# Mutating a minibinder against an Acidobacteriota thioesterase

The target is a thioesterase from an Acidobacteriota bacterium.

Target sequence: MLLLFRFLRVVIASIFRSRIDPLGESIVHFLVLPHDCDLNIHLNAGRYLSFMDVARIDLIGRTRLGRGLLKKGWRPIMGGCQVLYRREIRPFERFRIRSRVIGWDEKWFYLEHIAEKGADTFCAKATVRTLIRGKSGNVKPQDVLALVGAEGLRSPEYETF

Starting binder: SLVEFLLYAEESLYKAAVKLIRERAPKKNKKKEKKLLKLLKKYMKKVKKAIKEGFTEESVKELLEMQREIIDAAYDLAD

Predicted complex (target, then binder):
């Protein structure tokens, strides 16, 4: 909610961290604070999505897509998501989000976010559908990948939703 | 209090960002590093003020503009 440096630290770190492939995996660690939780004293569904939004920024930065998107004025827009919730995360617990592009079609990128406590305690998984919006309309995934010289990369096989 | 906790948390994250920049930034670009750190310090002051006094439409607009400026400066430093 009010931790503006949570977002900004992730952006800055992604700029200076080593690059990953466009299909590589980003990992970001978080500490849950009381203000991230609802009245049920745990991380709710909407707050998972908020952390996943922040984690997606690390993926964009480390694949080096972020600078090109910023220069072009192209904006990612989430067009939909499916979320599976398994375990709650409580105040002052640490967790990580692993994020990756799982595939694309002619319009959409499909991303996966997996929230875990510790090394292997599964908490939630999201599959997110994102398009890129430019000034004149939607930007095809191939043109987005061209920002990093990956326009010839073939989409992996993925499950649709 | 809630205000005191938020100020502490934001300050801790700010210090972590400063540490990361000093450790990872290209050493040949000290002038650009100082520019980025100055922008972060100014931004932190505005964040503290907004937490204490409440966010307004004008303060949110200003913080977003500063955020963009910081991101641009970080990219310039990393080049």
């Amino acid at each position: 909610m009010l931790l503006l440096f949570r977002f900004l630290r992730v952006v800055i770190a992604s700029i200076f961290r080593s690059r990953i492939d466009p299909l590589g995996e980003s990992i970001v660690h978080f500490l849950v604070l009381p203000h991230d939780c609802d009245l049920n004293i745990h991380l709710n569904a909407g707050r998972y999505l908020s952390f996943m939004d922040v984690a997606r920024i690390d993926l964009i930065g480390r694949t080096r897509l972020g600078r090109g998107l910023l220069k072009k004025g192209w904006r990612p827009i989430m067009g939909g998501c499916q979320v599976l919730y398994r375990r709650e995360i409580r105040p002052f617990e640490r967790f990580r989000i692993r994020s990756r592009v799982i595939g694309w079609d002619e319009k959409w990128f499909y991303l996966e976010h997996i929230a875990e406590k510790g090394a292997d305690t599964f908490c939630a998984k999201a599959t997110v559908r994102t398009l890129i919006r430019g000034k004149s309309g939607n930007v095809k995934p191939q043109d987005v990948l061209a920002l990093v010289g990956a326009e010839g990369l073939r989409s992996p096989e993925y499950e649709t939703f | 209090s809630l205000v005191e906790f938020l100020l502490y948390a934001e300050e801790s994250l700010y210090k972590a960002a400063v540490k990361l920049i000093r450790e990872r930034a290209p050493k040949k670009n000290k002038k650009k590093e100082k520019k980025l750190l100055k922008l972060l310090k100014k931004y932190m002051k505005k964040v503290k003020k907004a937490i204490k006094e409440g966010f307004t439409e004008e303060s949110v607009k200003e913080l977003l503009e500063m955020q963009r400026e910081i991101i641009d400066a970080a990219y310039d430093l990393a080049d």

All structures and binding effects here are computed, and only experiments could confirm them.

## Candidate 1

The starting binder, our first reference, receives Phe5→Tyr, Ala74→Arg and Asp79→Glu. Its Phe5 lies against target Leu33, Pro34, His35 and Phe92, Ala74 grazes target Ile15 and Phe16, and Asp79 pairs with target Arg67. The combined change is predicted to hurt binding badly. No reliable pose emerges, and no single mutation can be blamed.

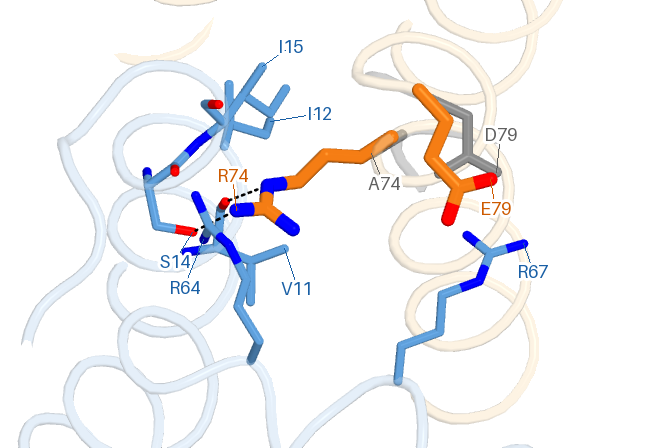
Ala74→Arg and Asp79→Glu near target Ile15 and Arg67, with old side chains gray, new ones orange and target residues blue. These views use one predicted model apiece and draw its polar contacts as dashes; a bond that most other predictions lack is treated as absent in the text.

## Candidate 2

Tyr14→Ile replaces a ring resting on target Phe5. This mutation is expected to lower affinity sharply. The complex has no dependable model, perhaps because a short, branched side chain cannot replace the aromatic contact.

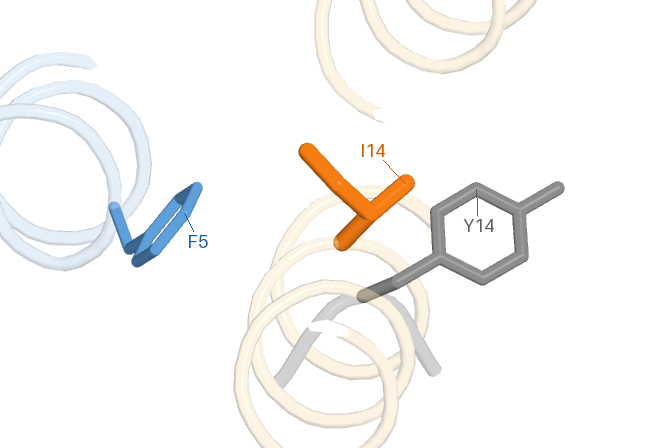
Tyr14→Ile beside target Phe5.

## Candidate 3

Val3→Met alters a binder position with no lasting target contact. Predicted affinity stands about level with the reference, which is retained. Methionine also fails to engage the target.

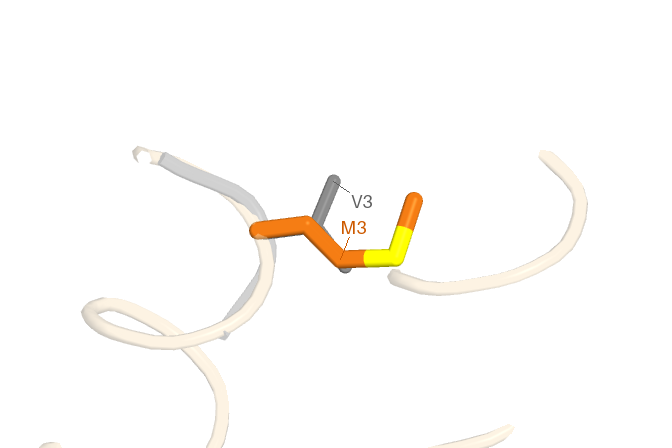
Val3→Met, with no target residue close enough to draw.

## Candidate 4

Glu10→Arg replaces a side chain that touches target Leu3 and Leu4 and hydrogen-bonds to the backbone of target Leu4 and Phe5. Predicted affinity falls steeply, and the pose becomes uncertain. A positive charge probably suits neither the exposed backbone NH groups nor nearby target Arg6.

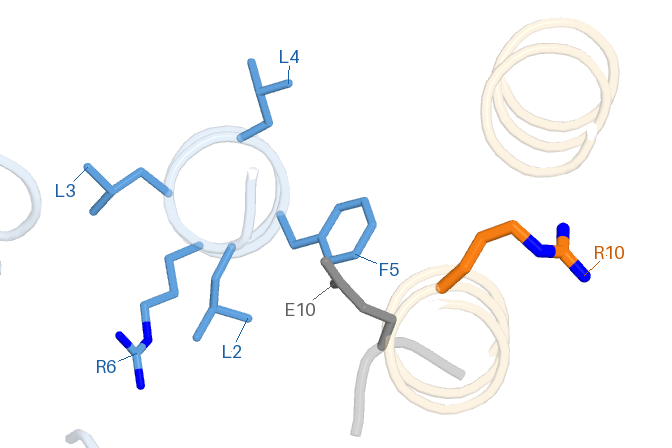
Glu10→Arg near target Leu3, Leu4, Phe5 and Arg6.

## Candidate 5

Glu10→Met puts an uncharged side chain at the same hydrogen-bonding site. I'd call it neutral for predicted binding, and the reference stays. The pose shifts and the hydrogen bonds disappear, but methionine packs against target Leu4 and Phe5, while binder Ile21 and Leu36 gain target Phe16. Nonpolar packing may make up for the lost bonds.

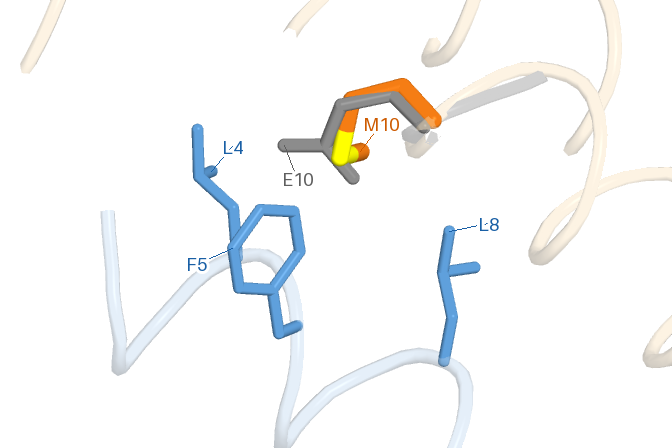
Glu10→Met near target Leu4, Phe5 and Leu8, with the old binder laid onto the new pose.

## Candidate 6

This candidate combines Leu6→Tyr, Tyr43→Phe and Met44→His. Binder Leu6 touches target Leu2 and His35, Tyr43 touches target Phe5 and Leu8, and Met44 touches target Phe5. The change is predicted to hurt binding. Tyr6 hydrogen-bonds to target His35, but binder positions 14, 43 and 44 all lose target Phe5, which may outweigh that gain.

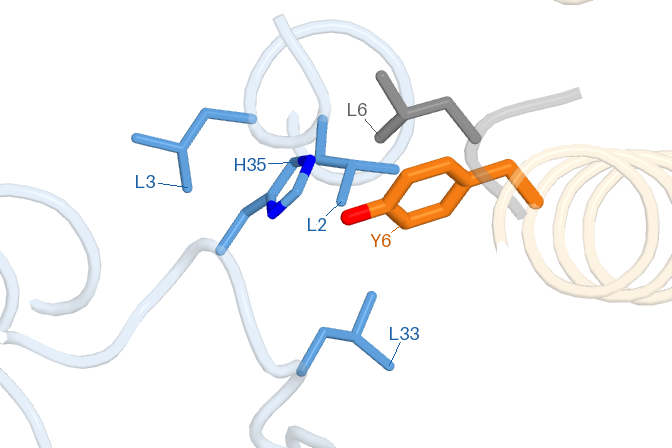
Leu6→Tyr near target Leu2, Leu33 and His35.

## Candidate 7

Leu7→Val shortens a binder side chain that has no steady target contact. It is expected to raise affinity, and this candidate becomes the reference. Valine makes no steady contact either, so the contacts do not explain the gain.

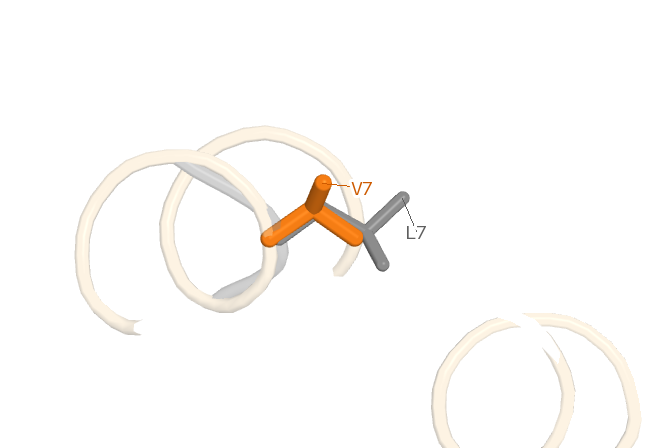
Leu7→Val, with no target residue close enough to draw.

## Candidate 8

The mutations are Glu11→Met, Ala17→Met and Leu77→Ala. Binder Glu11 has no regular partner, Ala17 touches target Arg9, and Leu77 touches target Phe16. Predicted affinity stands roughly level with the reference, so none is kept. Met17 reaches target Phe5, Leu8, Arg9 and Ile12, but Ala77 only brushes target Phe16, and binder Phe5 loses target Leu33 and Pro34. Gains and losses may cancel.

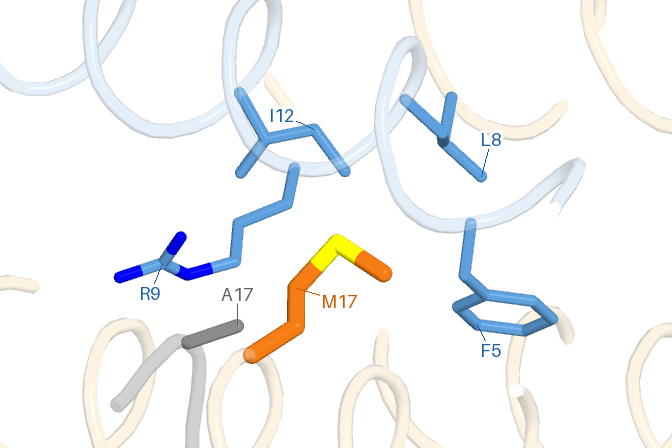
Ala17→Met among target Phe5, Leu8, Arg9 and Ile12.

## Candidate 9

Ala25→Lys, Phe55→Asn and Leu77→Phe come together. Binder Ala25 grazes target Phe16, Leu77 rests on it, and Phe55 covers target Leu4. With these mutations, predicted affinity falls. Phe77 keeps target Phe16, but Lys25 and Asn55 hold no steady contacts. Uncovering the greasy target Leu4 is one possible cost.

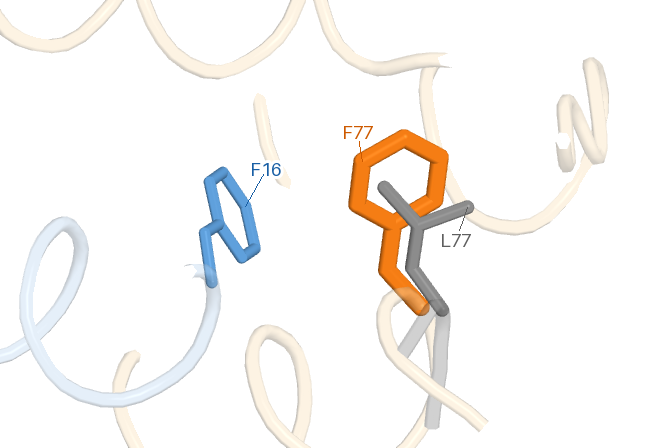
Leu77→Phe beside target Phe16.

## Candidate 10

The binder receives Leu13→Asp, Ala16→Ser and Ile21→Ser. Its Leu13 touches target Leu3, Phe5 and Arg6, Ala16 grazes target Arg9, and Ile21 meets target Ile12. I'd call the set a heavy loser for predicted binding. The pose shifts, Asp13 touches only target Arg9, and the serines contribute almost no contact. Stripping so much nonpolar surface at once may be responsible.

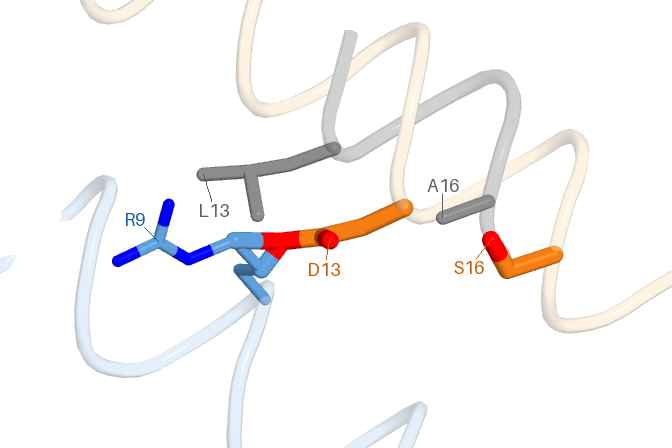
Leu13→Asp and Ala16→Ser near target Arg9, with the old binder laid onto the new pose.

## Candidate 11

Tyr14→Ile again replaces the ring on target Phe5, now in the Val7 reference. The change is predicted to hurt binding severely. Ile14 finds no steady partner, and binder Glu10 loses its hydrogen bond to target Leu4, suggesting that tyrosine also helps seat its neighbors.

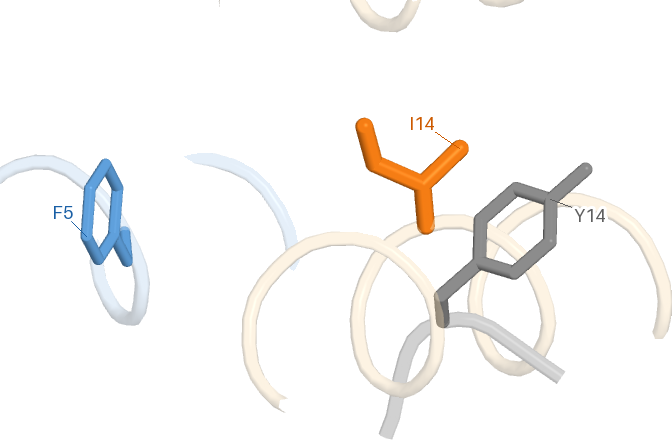
Tyr14→Ile beside target Phe5.

## Candidate 12

This candidate joins Glu10→Leu, Tyr14→Trp and Ala74→Lys. Binder Glu10 grips target Leu3, Leu4 and Phe5, Tyr14 shares that phenylalanine, and Ala74 skims target Ile15 and Phe16. The trio is expected to lower affinity greatly. With no trustworthy pose, the cause remains open, though two contacts around target Phe5 change together.

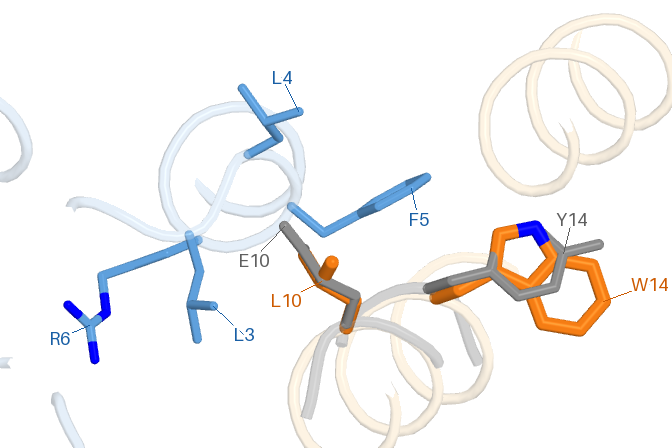
Glu10→Leu and Tyr14→Trp near target Leu4 and Phe5, with the variant laid onto the earlier design's pose.

## Candidate 13

Ala17→Met, now alone, enlarges a residue touching target Arg9. Predicted affinity stands below that of the reference. Methionine again reaches target Phe5, Leu8, Arg9 and Ile12, while binder Leu40 loses target Phe5 and Ile12. It may simply displace existing packing, a cost that candidate 8's other mutations could have offset.

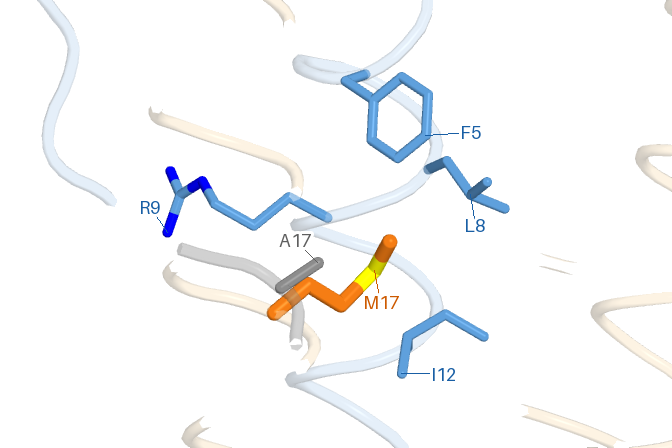
Ala17→Met among target Phe5, Leu8, Arg9 and Ile12.

## Candidate 14

Ala25→Leu enlarges a binder loop residue that just reaches target Phe16. Predicted affinity falls sharply. Leucine does pack against that ring, so the contacts leave the loss unexplained.

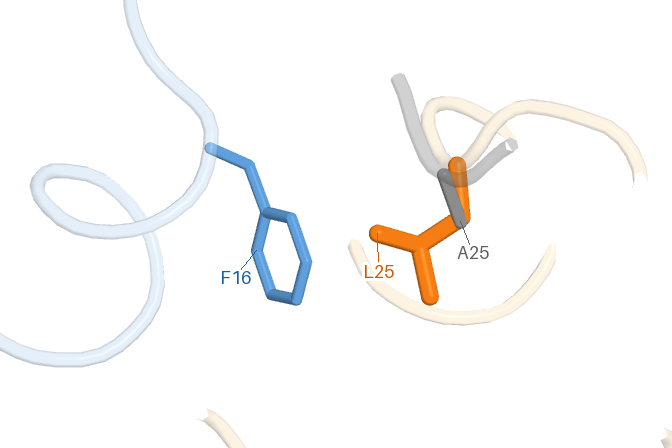
Ala25→Leu beside target Phe16.

## Candidate 15

Tyr14→Lys, Leu36→Phe and Ile71→Val alter binder residues touching target Phe5, Phe16 and Val11, respectively. I'd call the combination a major loser for predicted binding. The pose shifts: Phe36 moves to target Ile12, Val71 keeps target Val11 and adds Leu70, and Lys14 has no steady contact. Losing Tyr14 is a plausible cause, though not isolated here.

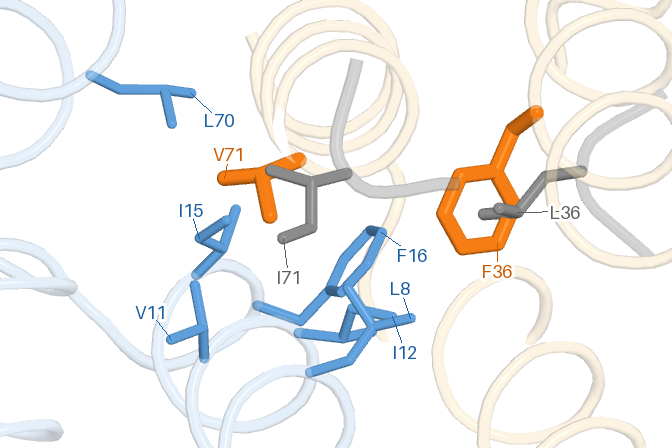
Ile71→Val and Leu36→Phe near target Val11, Ile12, Phe16 and Leu70.

## Candidate 16

Tyr14→Thr swaps the ring on target Phe5 for a small polar side chain. The change is predicted to hurt binding greatly. Threonine touches target Leu8 instead, and binder Glu10 again loses its bond to target Leu4. A hydroxyl without the ring appears insufficient.

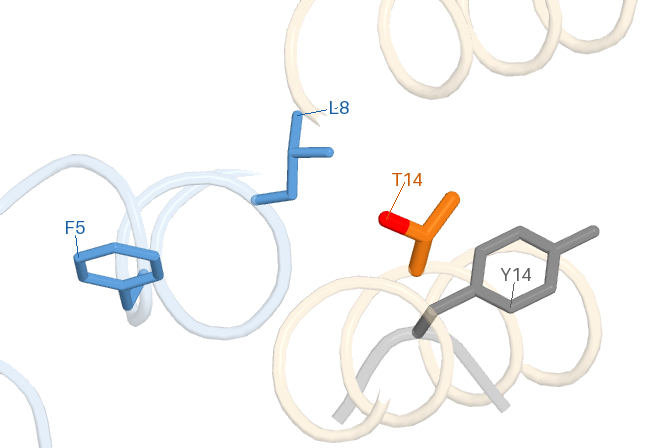
Tyr14→Thr near target Phe5 and Leu8.

## Candidate 17

Leu13→Glu places an acid where leucine touches target Leu3, Phe5 and Arg6. It is expected to leave affinity essentially intact, and is not kept. Glutamate retains target Phe5 and forms salt bridges with target Arg6 and Arg9. These may only repay the cost of shedding water and losing target Leu3.

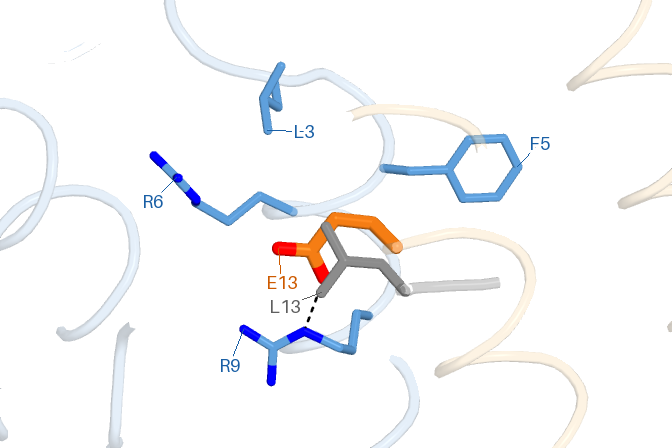
Leu13→Glu near target Leu3, Phe5, Arg6 and Arg9.

## Candidate 18

The mutations are Leu6→Tyr, Val7→Leu and Leu13→Asp. In the reference, Leu6 touches target Met1 and His35, Val7 has no steady partner, and Leu13 meets target Leu3, Phe5 and Arg6. Predicted affinity stands above that of the reference, and all three are adopted.

Tyr6 packs against target Leu33, Pro34 and His35, hydrogen-bonding to the histidine's side chain and backbone. Asp13 keeps target Phe5, bonds to the backbone of target Arg6 and forms a salt bridge with target Arg9. The restored Leu7 stays off the interface. These polar partnerships plausibly help, although no mutation is isolated. Tyr6 and Asp13 each appeared in an unfavorable candidate (6 and 10), so the accompanying mutations seem to matter.

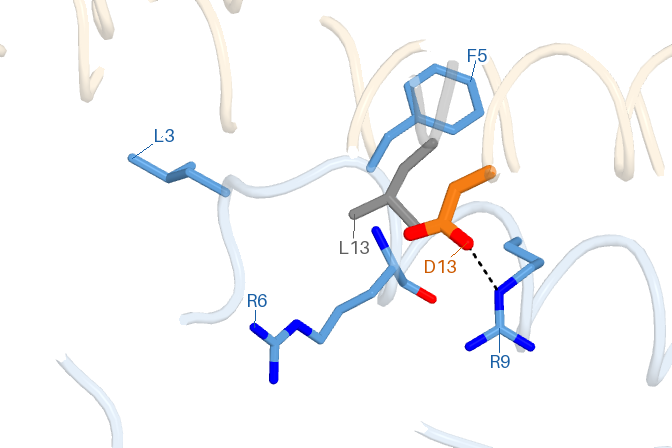
Leu13→Asp near target Leu3, Phe5, Arg6 and Arg9.

## The resulting design

Candidate 18 is the best overall. It differs from the start only by Leu6→Tyr and Leu13→Asp, and has a confidently modelled interface and much better predicted binding.

Final binder: SLVEFYLYAEESDYKAAVKLIRERAPKKNKKKEKKLLKLLKKYMKKVKKAIKEGFTEESVKELLEMQREIIDAAYDLAD

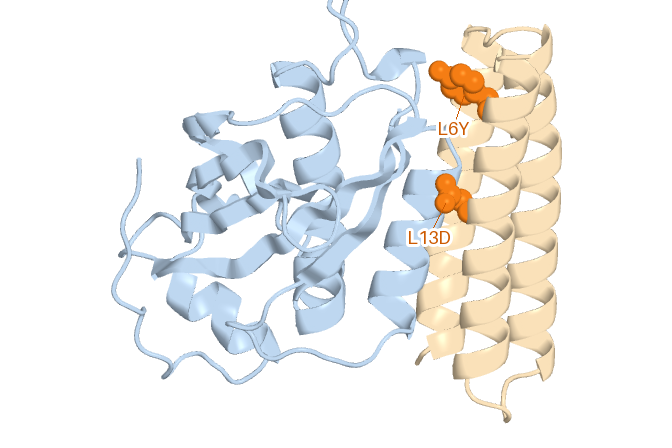
The final complex, with the target pale blue, the binder pale orange and side chains that differ from the start as orange spheres.

## What this target wants

The predictions favor broad nonpolar coverage of the target's N-terminal helix. Binder Tyr14, Leu40, Tyr43 and Met44 surround target Phe5, with tyrosine at 14 the best-supported requirement. Binder Ile21, Leu36 and Leu77 cover target Phe16, while Ile70, Ile71 and Tyr75 meet target Leu8, Val11 and Ile15. On a second patch, aromatic binder Phe5 and Tyr6 span target Leu31, Leu33, Pro34, His35 and Phe92.

Polar groups are favored where they have partners: binder Tyr6 at target His35, Glu10 at the backbone of target Phe5, and Asp13 and Asp79 at target Arg9 and Arg67. Position 10 also tolerates methionine.

The predictions disfavor arginine at binder position 10, replacing Tyr14, and bulk at 17 or 25, where alanine fares better alone despite touching less of the target.